# Mutations in a minibinder against competence protein ComFB

The target is the bacterial competence protein ComFB.

Target sequence: MAQKKYEVAGVPLENIRNRNELRVIKLMPQVLAEHLDYHPSYLDIQDIYALTLNNLSPRYRQQGTIILSEPVRDAEIIRELRNSVNRVELAPTEREEG

Starting binder sequence: SELARLAARARRAAEKLEGLAKELVSKFSDEEARNLKNQADIVHAVAANTLEDVEEGSKDPTLVSDLETAIALMEKVKSRIEKALQ

Predicted starting complex, target first:
Amino acid sequence: MAQKKYEVAGVPLENIRNRNELRVIKLMPQVLAEHLDYHPSYLDIQDIYALTLNNLSPRYRQQGTIILSEPVRDAEIIRELRNSVNRVELAPTEREEG
Amino acid sequence: SELARLAARARRAAEKLEGLAKELVSKFSDEEARNLKNQADIVHAVAANTLEDVEEGSKDPTLVSDLETAIALMEKVKSRIEKALQ
Repeated sequence: MAQKKYEVAGVPLENIRNRNELRVIKLMPQVLAEHLDYHPSYLDIQDIYALTLNNLSPRYRQQGTIILSEPVRDAEIIRELRNSVNRVELAPTEREEG
Repeated sequence: SELARLAARARRAAEKLEGLAKELVSKFSDEEARNLKNQADIVHAVAANTLEDVEEGSKDPTLVSDLETAIALMEKVKSRIEKALQ
């Protein structure tokens, strides 16, 4: 019942989605540790996460074929995380309050 | 290696944050204490993730010792800050 959330036509999709999400979650701390004097808010962390995932997703769709055996490489995820941290640090959502 | 670099950085960062927590935690505003706790969470996550990778691979005892030390320091820092914020 709860397991059908990541399934279409009997095909499980959780491994593809969860793999990318968990990999971003695993790699984000080491990228943030490169910027320890940066103090991201809860919103900034969410923005970094979402922006990184969005920049990874267009790659799968643009290939035009199903590639089942080759996940996104750690180096690409780290690069997109660094880009996302830099962008959010320069233009944080929290500043709108200030 | 990459794992050795991460372990050394995690250990050094953990020692720096422990030092800050010992000197100044009673003098921090709540926001400053939360920032230090969040930094400790980040270093803890780096150390824990790196330890998983080391244990799945070489199991180098020097790296394991450095990473376990960083984890323990960050758990102590987070606990101290959590008590101060209560």

All structures and binding effects described here are computed, and none has been measured.

## The face opposite target residues K26 to E34

V46F is predicted to render the binder far more potent at binding the target than the starting design. The valine, in the binder's second helix, rests against target P29 and Q30. Phenylalanine keeps these contacts and extends to target A33, while binder E52 forms a new salt bridge with target K26. The broad ring probably covers more of the nonpolar surface along the target helix. This variant becomes the parent sequence.

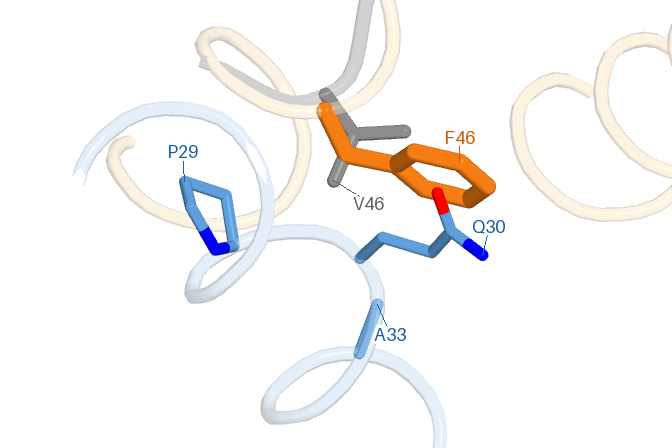
V46F beside target P29, Q30 and A33, with the old side chain in gray, the new one in orange and target residues in blue. These views use one predicted model apiece and draw its polar contacts as dashes; a bond that most other predictions lack is treated as absent in the text.

Checked in silico, R9E looks like a major downgrade. R9, in the binder's first helix, forms a salt bridge with target E34 in the parent sequence, whereas the variant cannot be placed reliably on the target. Glutamate would bring a negative charge toward another carboxylate, making repulsion a plausible cause. R9 is retained.

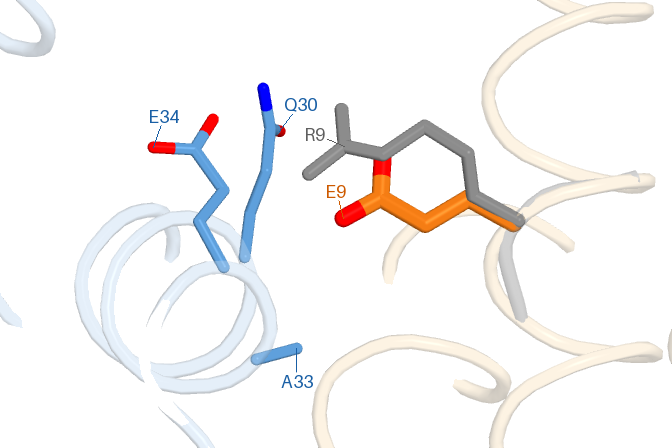
R9E laid onto the parent's pose, near target Q30, A33 and E34.

Introduced into the parent sequence, F28K produces a predicted loss in binding. Neither residue at this binder loop position makes a lasting target contact, yet the pose shifts. Binder R80 gains a salt bridge with target D37, but binder L6, R9 and F46 lose their contacts with target Q30, E34 and A33, respectively. The phenylalanine may support the binder's own fold, and it stays.

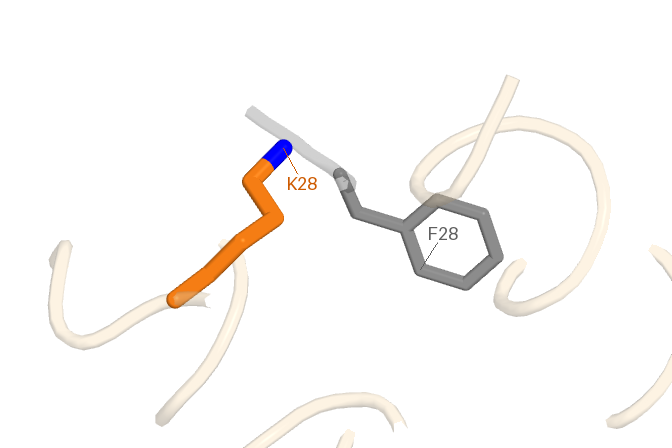
F28K, with the old binder laid onto the new pose and no target residue close enough to be drawn.

Following N49R, the modelled complex is much less stable. N49, in the binder's second helix, lies against target K26 and hydrogen-bonds to its backbone. With arginine, no dependable binding arrangement emerges. A long, positive side chain is probably a poor substitute for a compact amide so close to a lysine, and the mutation is dropped.

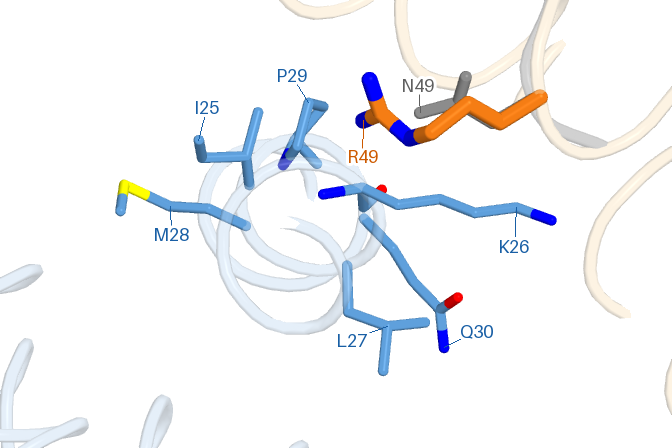
N49R laid onto the parent's pose, beside target residues I25 to Q30.

The A13I/I42V/D53S change is predicted to hurt binding severely. In the parent sequence, binder A13 grazes target L36, I42 sits against target P29, L32 and A33, and D53 pairs with target K26. The variant's position on the target is uncertain. Shortening I42 could loosen the hydrophobic center, and serine cannot form the salt bridge, but neither effect can be separated from the added bulk at position 13. All three mutations are discarded.

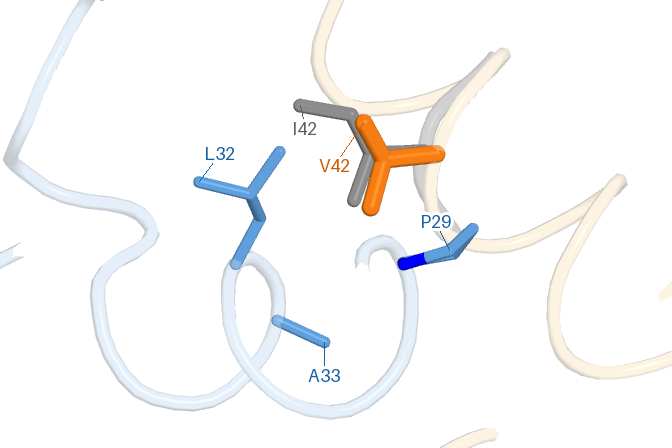
I42V laid onto the parent's pose, facing target P29, L32 and A33.

## The binder's first helix and neighboring second-helix contacts

The sequence containing G19K is predicted to bind about as tightly as the parent sequence. This first-helix position has no persistent target contact as either glycine or lysine, so the added charge appears to have no partner across the interface. The parent sequence is kept.

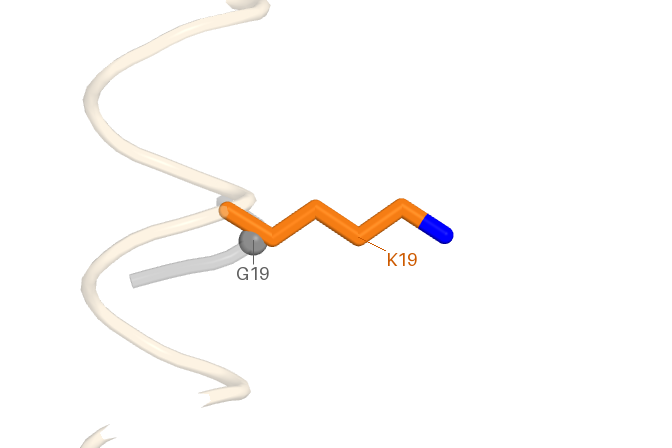
G19K, with no target residue near enough to be drawn.

R9K/K16P/E52K is expected to render the binder less potent than the parent sequence. Lysine at binder position 9 preserves the salt bridge with target E34. Proline at 16 gives up a marginal contact with target D37, and lysine at 52 loses the salt bridge with target K26. Either a proline within the first helix or the charge reversal near K26 could account for the decline. The variant is set aside.

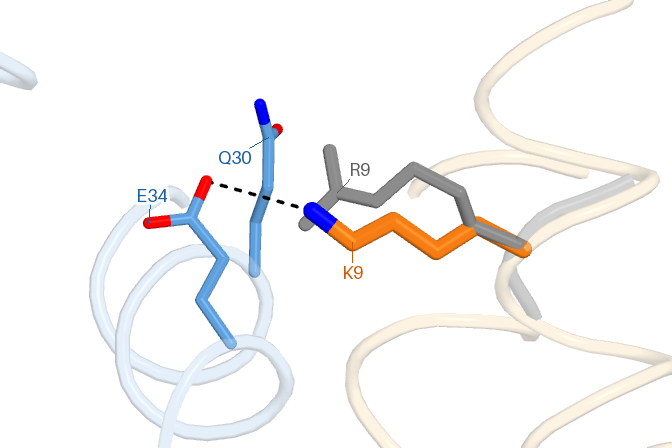
R9K near target Q30 and E34.

Evaluated computationally, F46H looks like a downgrade. Histidine touches the same target residues as phenylalanine, namely P29, Q30 and A33, so the contacts alone do not explain the difference. Its ring is smaller and more polar, and presumably gains less from burial against proline and alanine. Together with the valine result, this suggests that both size and hydrophobicity matter, and F46 stays.

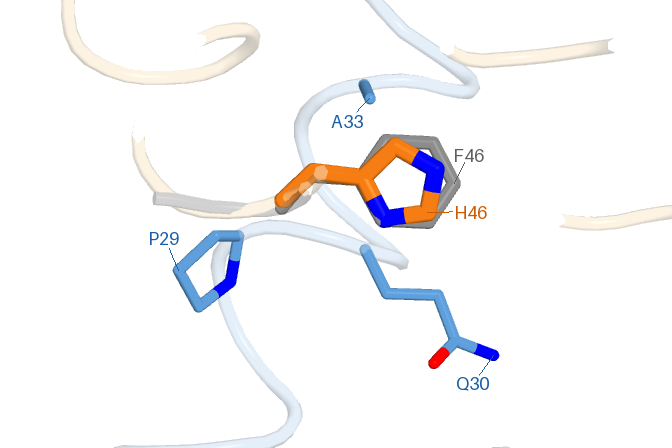
F46H against target P29, Q30 and A33.

Placed in the parent sequence, N35G produces a loss in computed binding. N35, in the binder's second helix, leans on H39 in a target loop, and glycine makes only a glancing contact there. Removing the side chain probably costs this packing and may also make the helix less stable. N35 is retained.

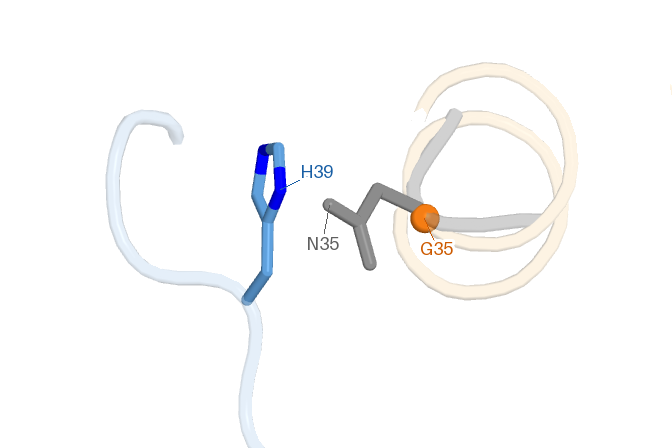
N35G near target H39, with the old binder laid onto the new pose.

Following R9H/I42E/E52R, the complex is predicted to be far less stable. The parent sequence uses binder R9 and E52 for salt bridges with target E34 and K26, and I42 for packing against target P29, L32 and A33. The variant yields no trustworthy pose. A carboxylate on that nonpolar patch and an arginine facing K26 are both likely liabilities, although the individual contributions are unresolved. None of the mutations is kept.

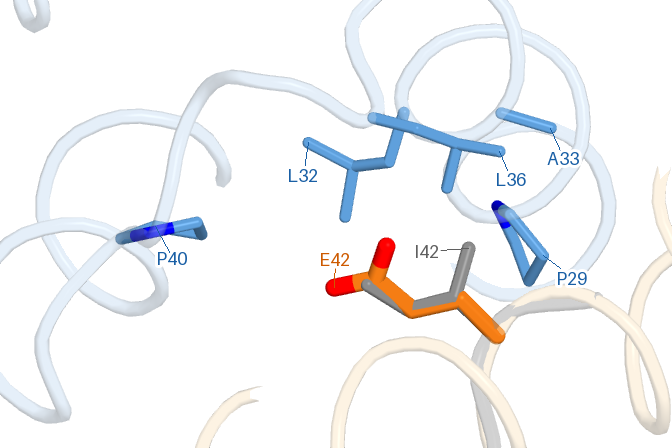
I42E laid onto the parent's pose, near target P29, L32, A33, L36 and P40.

## Around the target loop from L36 to P40

The K16W change sharply hurts predicted binding. Binder K16 only brushes target D37, whereas tryptophan settles against target L36, and binder Q39 loses its packing against target H39. These changes do not readily explain so large a decline, though the bulky ring may disturb the fit along the loop. An added hydrophobic contact is evidently no guarantee of improvement, and K16 stays.

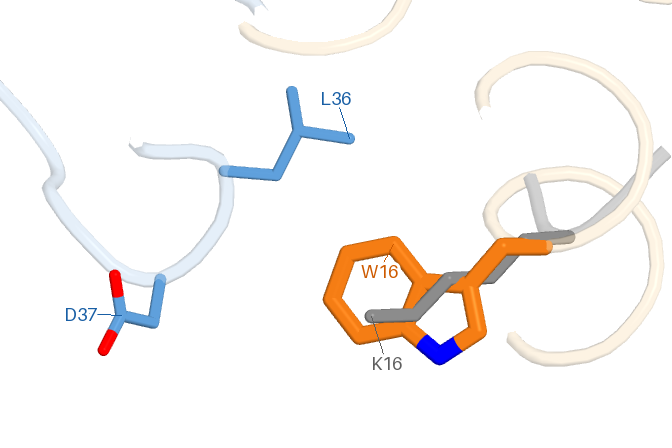
K16W beside target L36 and D37.

The sequence containing A13L/K22E/N38Q binds more tightly in the model. Leucine at binder position 13 turns a marginal contact with target L36 into close packing, and binder I42 now reaches L36 as well. Binder N38 has no steady contact, but the longer glutamine lies against target H39 and P40 and hydrogen-bonds to the P40 backbone. Position 22 stays away from the target with either residue. The new contacts make L13 and Q38 the likelier contributors, though neither is tested alone. All three mutations enter the parent sequence.

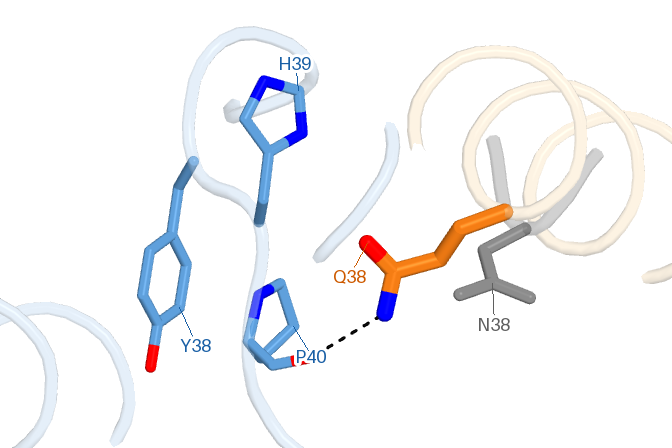
N38Q beside target Y38, H39 and P40.

## The flanks of the interface, from target K26 to P40

N35Y/N49D/E52W is predicted to render the binder much less potent than the updated parent sequence. Binder N35 ordinarily contacts target H39, while N49 and E52 engage the backbone and the charge of target K26. The variant has no well-defined placement. Aspartate lacks the amide hydrogens with which asparagine can donate a hydrogen bond, tryptophan cannot form a salt bridge, and tyrosine may crowd the loop. Any of these could contribute, and the set is discarded.

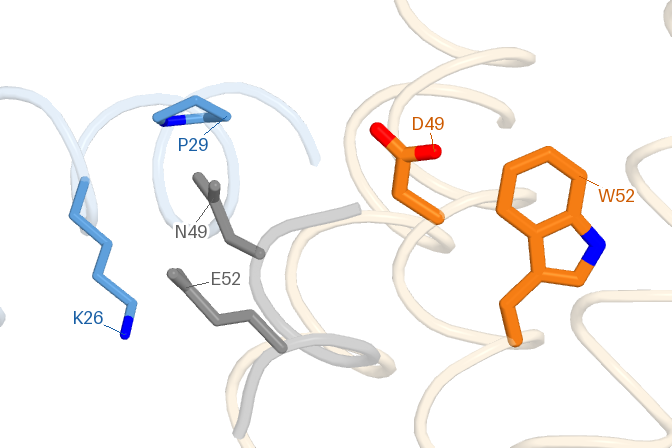
N49D and E52W laid onto the parent's pose, near target K26 and P29.

Checked again in silico, now in the updated parent sequence, N49R looks like a severe downgrade. The asparagine still packs against target K26 and bonds to its backbone, and arginine again leaves the pose undetermined. The added contacts at the target loop apparently cannot compensate, so N49 remains.

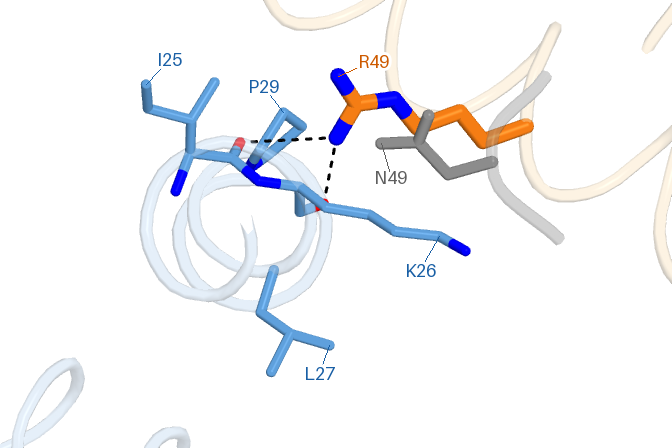
N49R near target I25, K26, L27 and P29.

Introduced into the parent sequence, N35L produces a predicted drop in binding. Leucine still contacts target H39, but other contacts are redistributed. Binder L73, V77 and R80 pick up target A33, L36 and D37, respectively, while binder L6, L13 and Q38 lose their packing against target Q30, L36 and P40. The new contacts seem a poor exchange for the old, and simply touching H39 appears insufficient at position 35. The mutation is dropped.

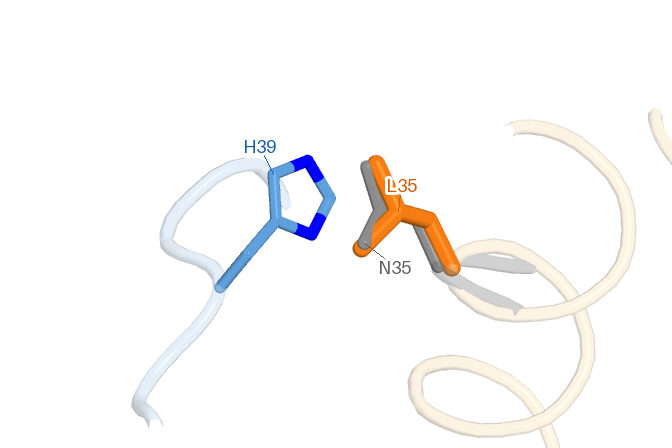
N35L beside target H39.

Following R9Q, the modelled complex is about equally stable. In the current parent sequence, binder R9 hydrogen-bonds to the backbone of target A33 rather than pairing with target E34. Glutamine loses this bond and only skims E34. A positive charge therefore seems dispensable in this background, suggesting that the earlier R9E result reflects repulsion more than a missing salt bridge. The parent sequence is unchanged.

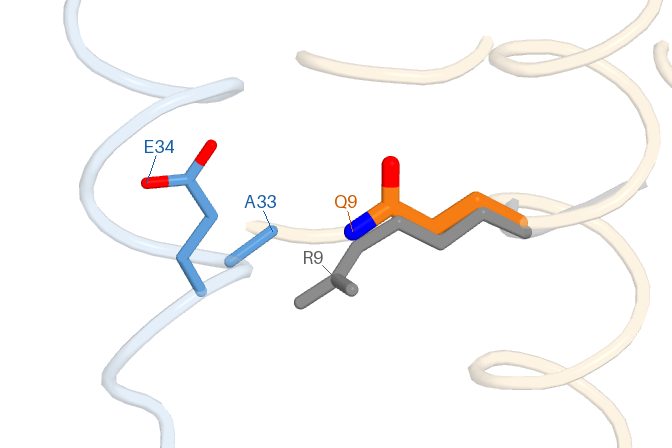
R9Q near target A33 and E34.

The N35T/Q38I/A45E change hurts computed binding. Binder T35 maintains contact with target H39, and E45 with target P29. Isoleucine at binder position 38, however, loses the packing against H39 and the backbone hydrogen bond to target P40, which it now touches only lightly. That loss is a plausible cause, but replacing N35 or putting a charge against the proline could also matter. The variant is not carried forward.

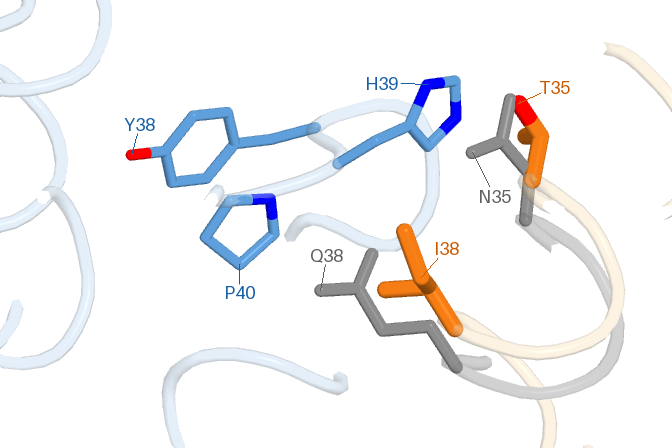
Q38I and N35T beside target Y38, H39 and P40.

The sequence containing Q39L/A45M/D53Y is predicted to bind far more loosely. Leucine at binder position 39 still touches target L36 but loses the hydrogen bond to its backbone and the contact with target H39. M45 remains against target P29, while Y53 replaces the salt bridge to target K26 with a faint contact. The pose shifts, bringing binder L73 to target L36 and binder R80 to target D37. Binder L6 leaves target Q30, and L13 and I42 leave L36. The lost polar interactions may have held the helix in register, although no single mutation can be blamed. The parent sequence is kept.

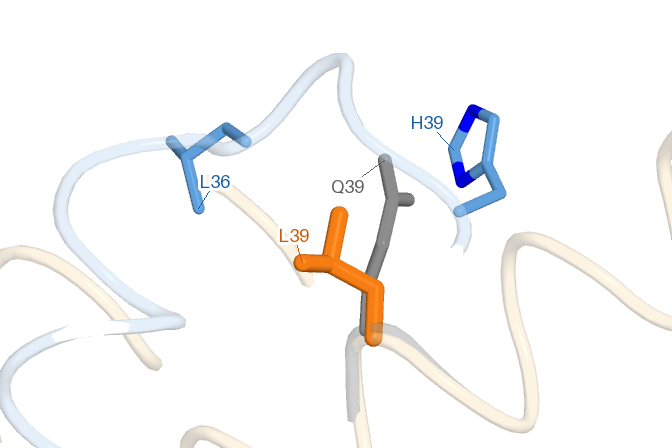
Q39L beside target L36 and H39.

## The interface as a whole

The best design overall carries A13L/K22E/N38Q/V46F. Its interface is modelled with confidence, and it is predicted to bind far better than the starting design.

Final binder sequence: SELARLAARARRLAEKLEGLAEELVSKFSDEEARNLKQQADIVHAFAANTLEDVEEGSKDPTLVSDLETAIALMEKVKSRIEKALQ

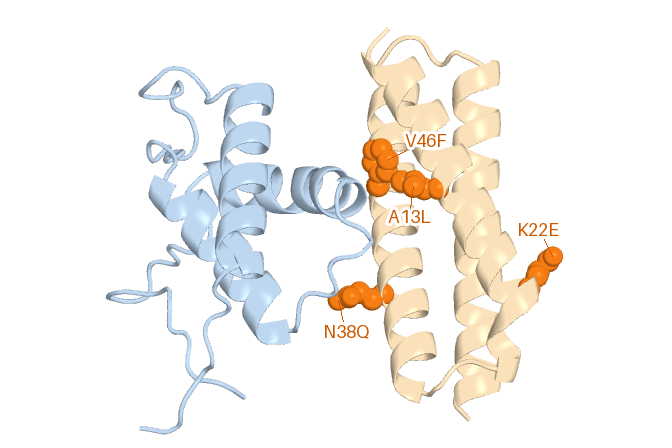
The final complex, with the target in pale blue, the binder in pale orange and side chains that differ from the start as orange spheres.

The predictions favor a binder that covers target P29, L32, A33 and L36 with nonpolar side chains. The clearest preference is for a large hydrophobic ring at binder position 46, where phenylalanine outperforms valine and histidine. Binder I42 spans the center, with A45 against target P29, V43 and L13 against target L36, and L6 against target Q30.

At the edges, the predictions favor amides that reach the target backbone: binder N49 at K26, Q39 at L36 and Q38 at P40. Binder N35 suits target H39 better than glycine or leucine does, and acidic binder residues 52 and 53 complement target K26. Binder position 9 tolerates arginine or glutamine. The support for L13, Q38, Q39, I42, E52 and D53 comes from contacts and combined mutations, so their individual importance is less certain.

The predictions argue against a negative charge facing target E34, arginine at binder position 49, tryptophan at 16 and lysine in place of binder F28. They also disfavor the variants that put a charge on the nonpolar patch, remove the salt bridges to target K26, or trade backbone hydrogen bonds for hydrophobic side chains.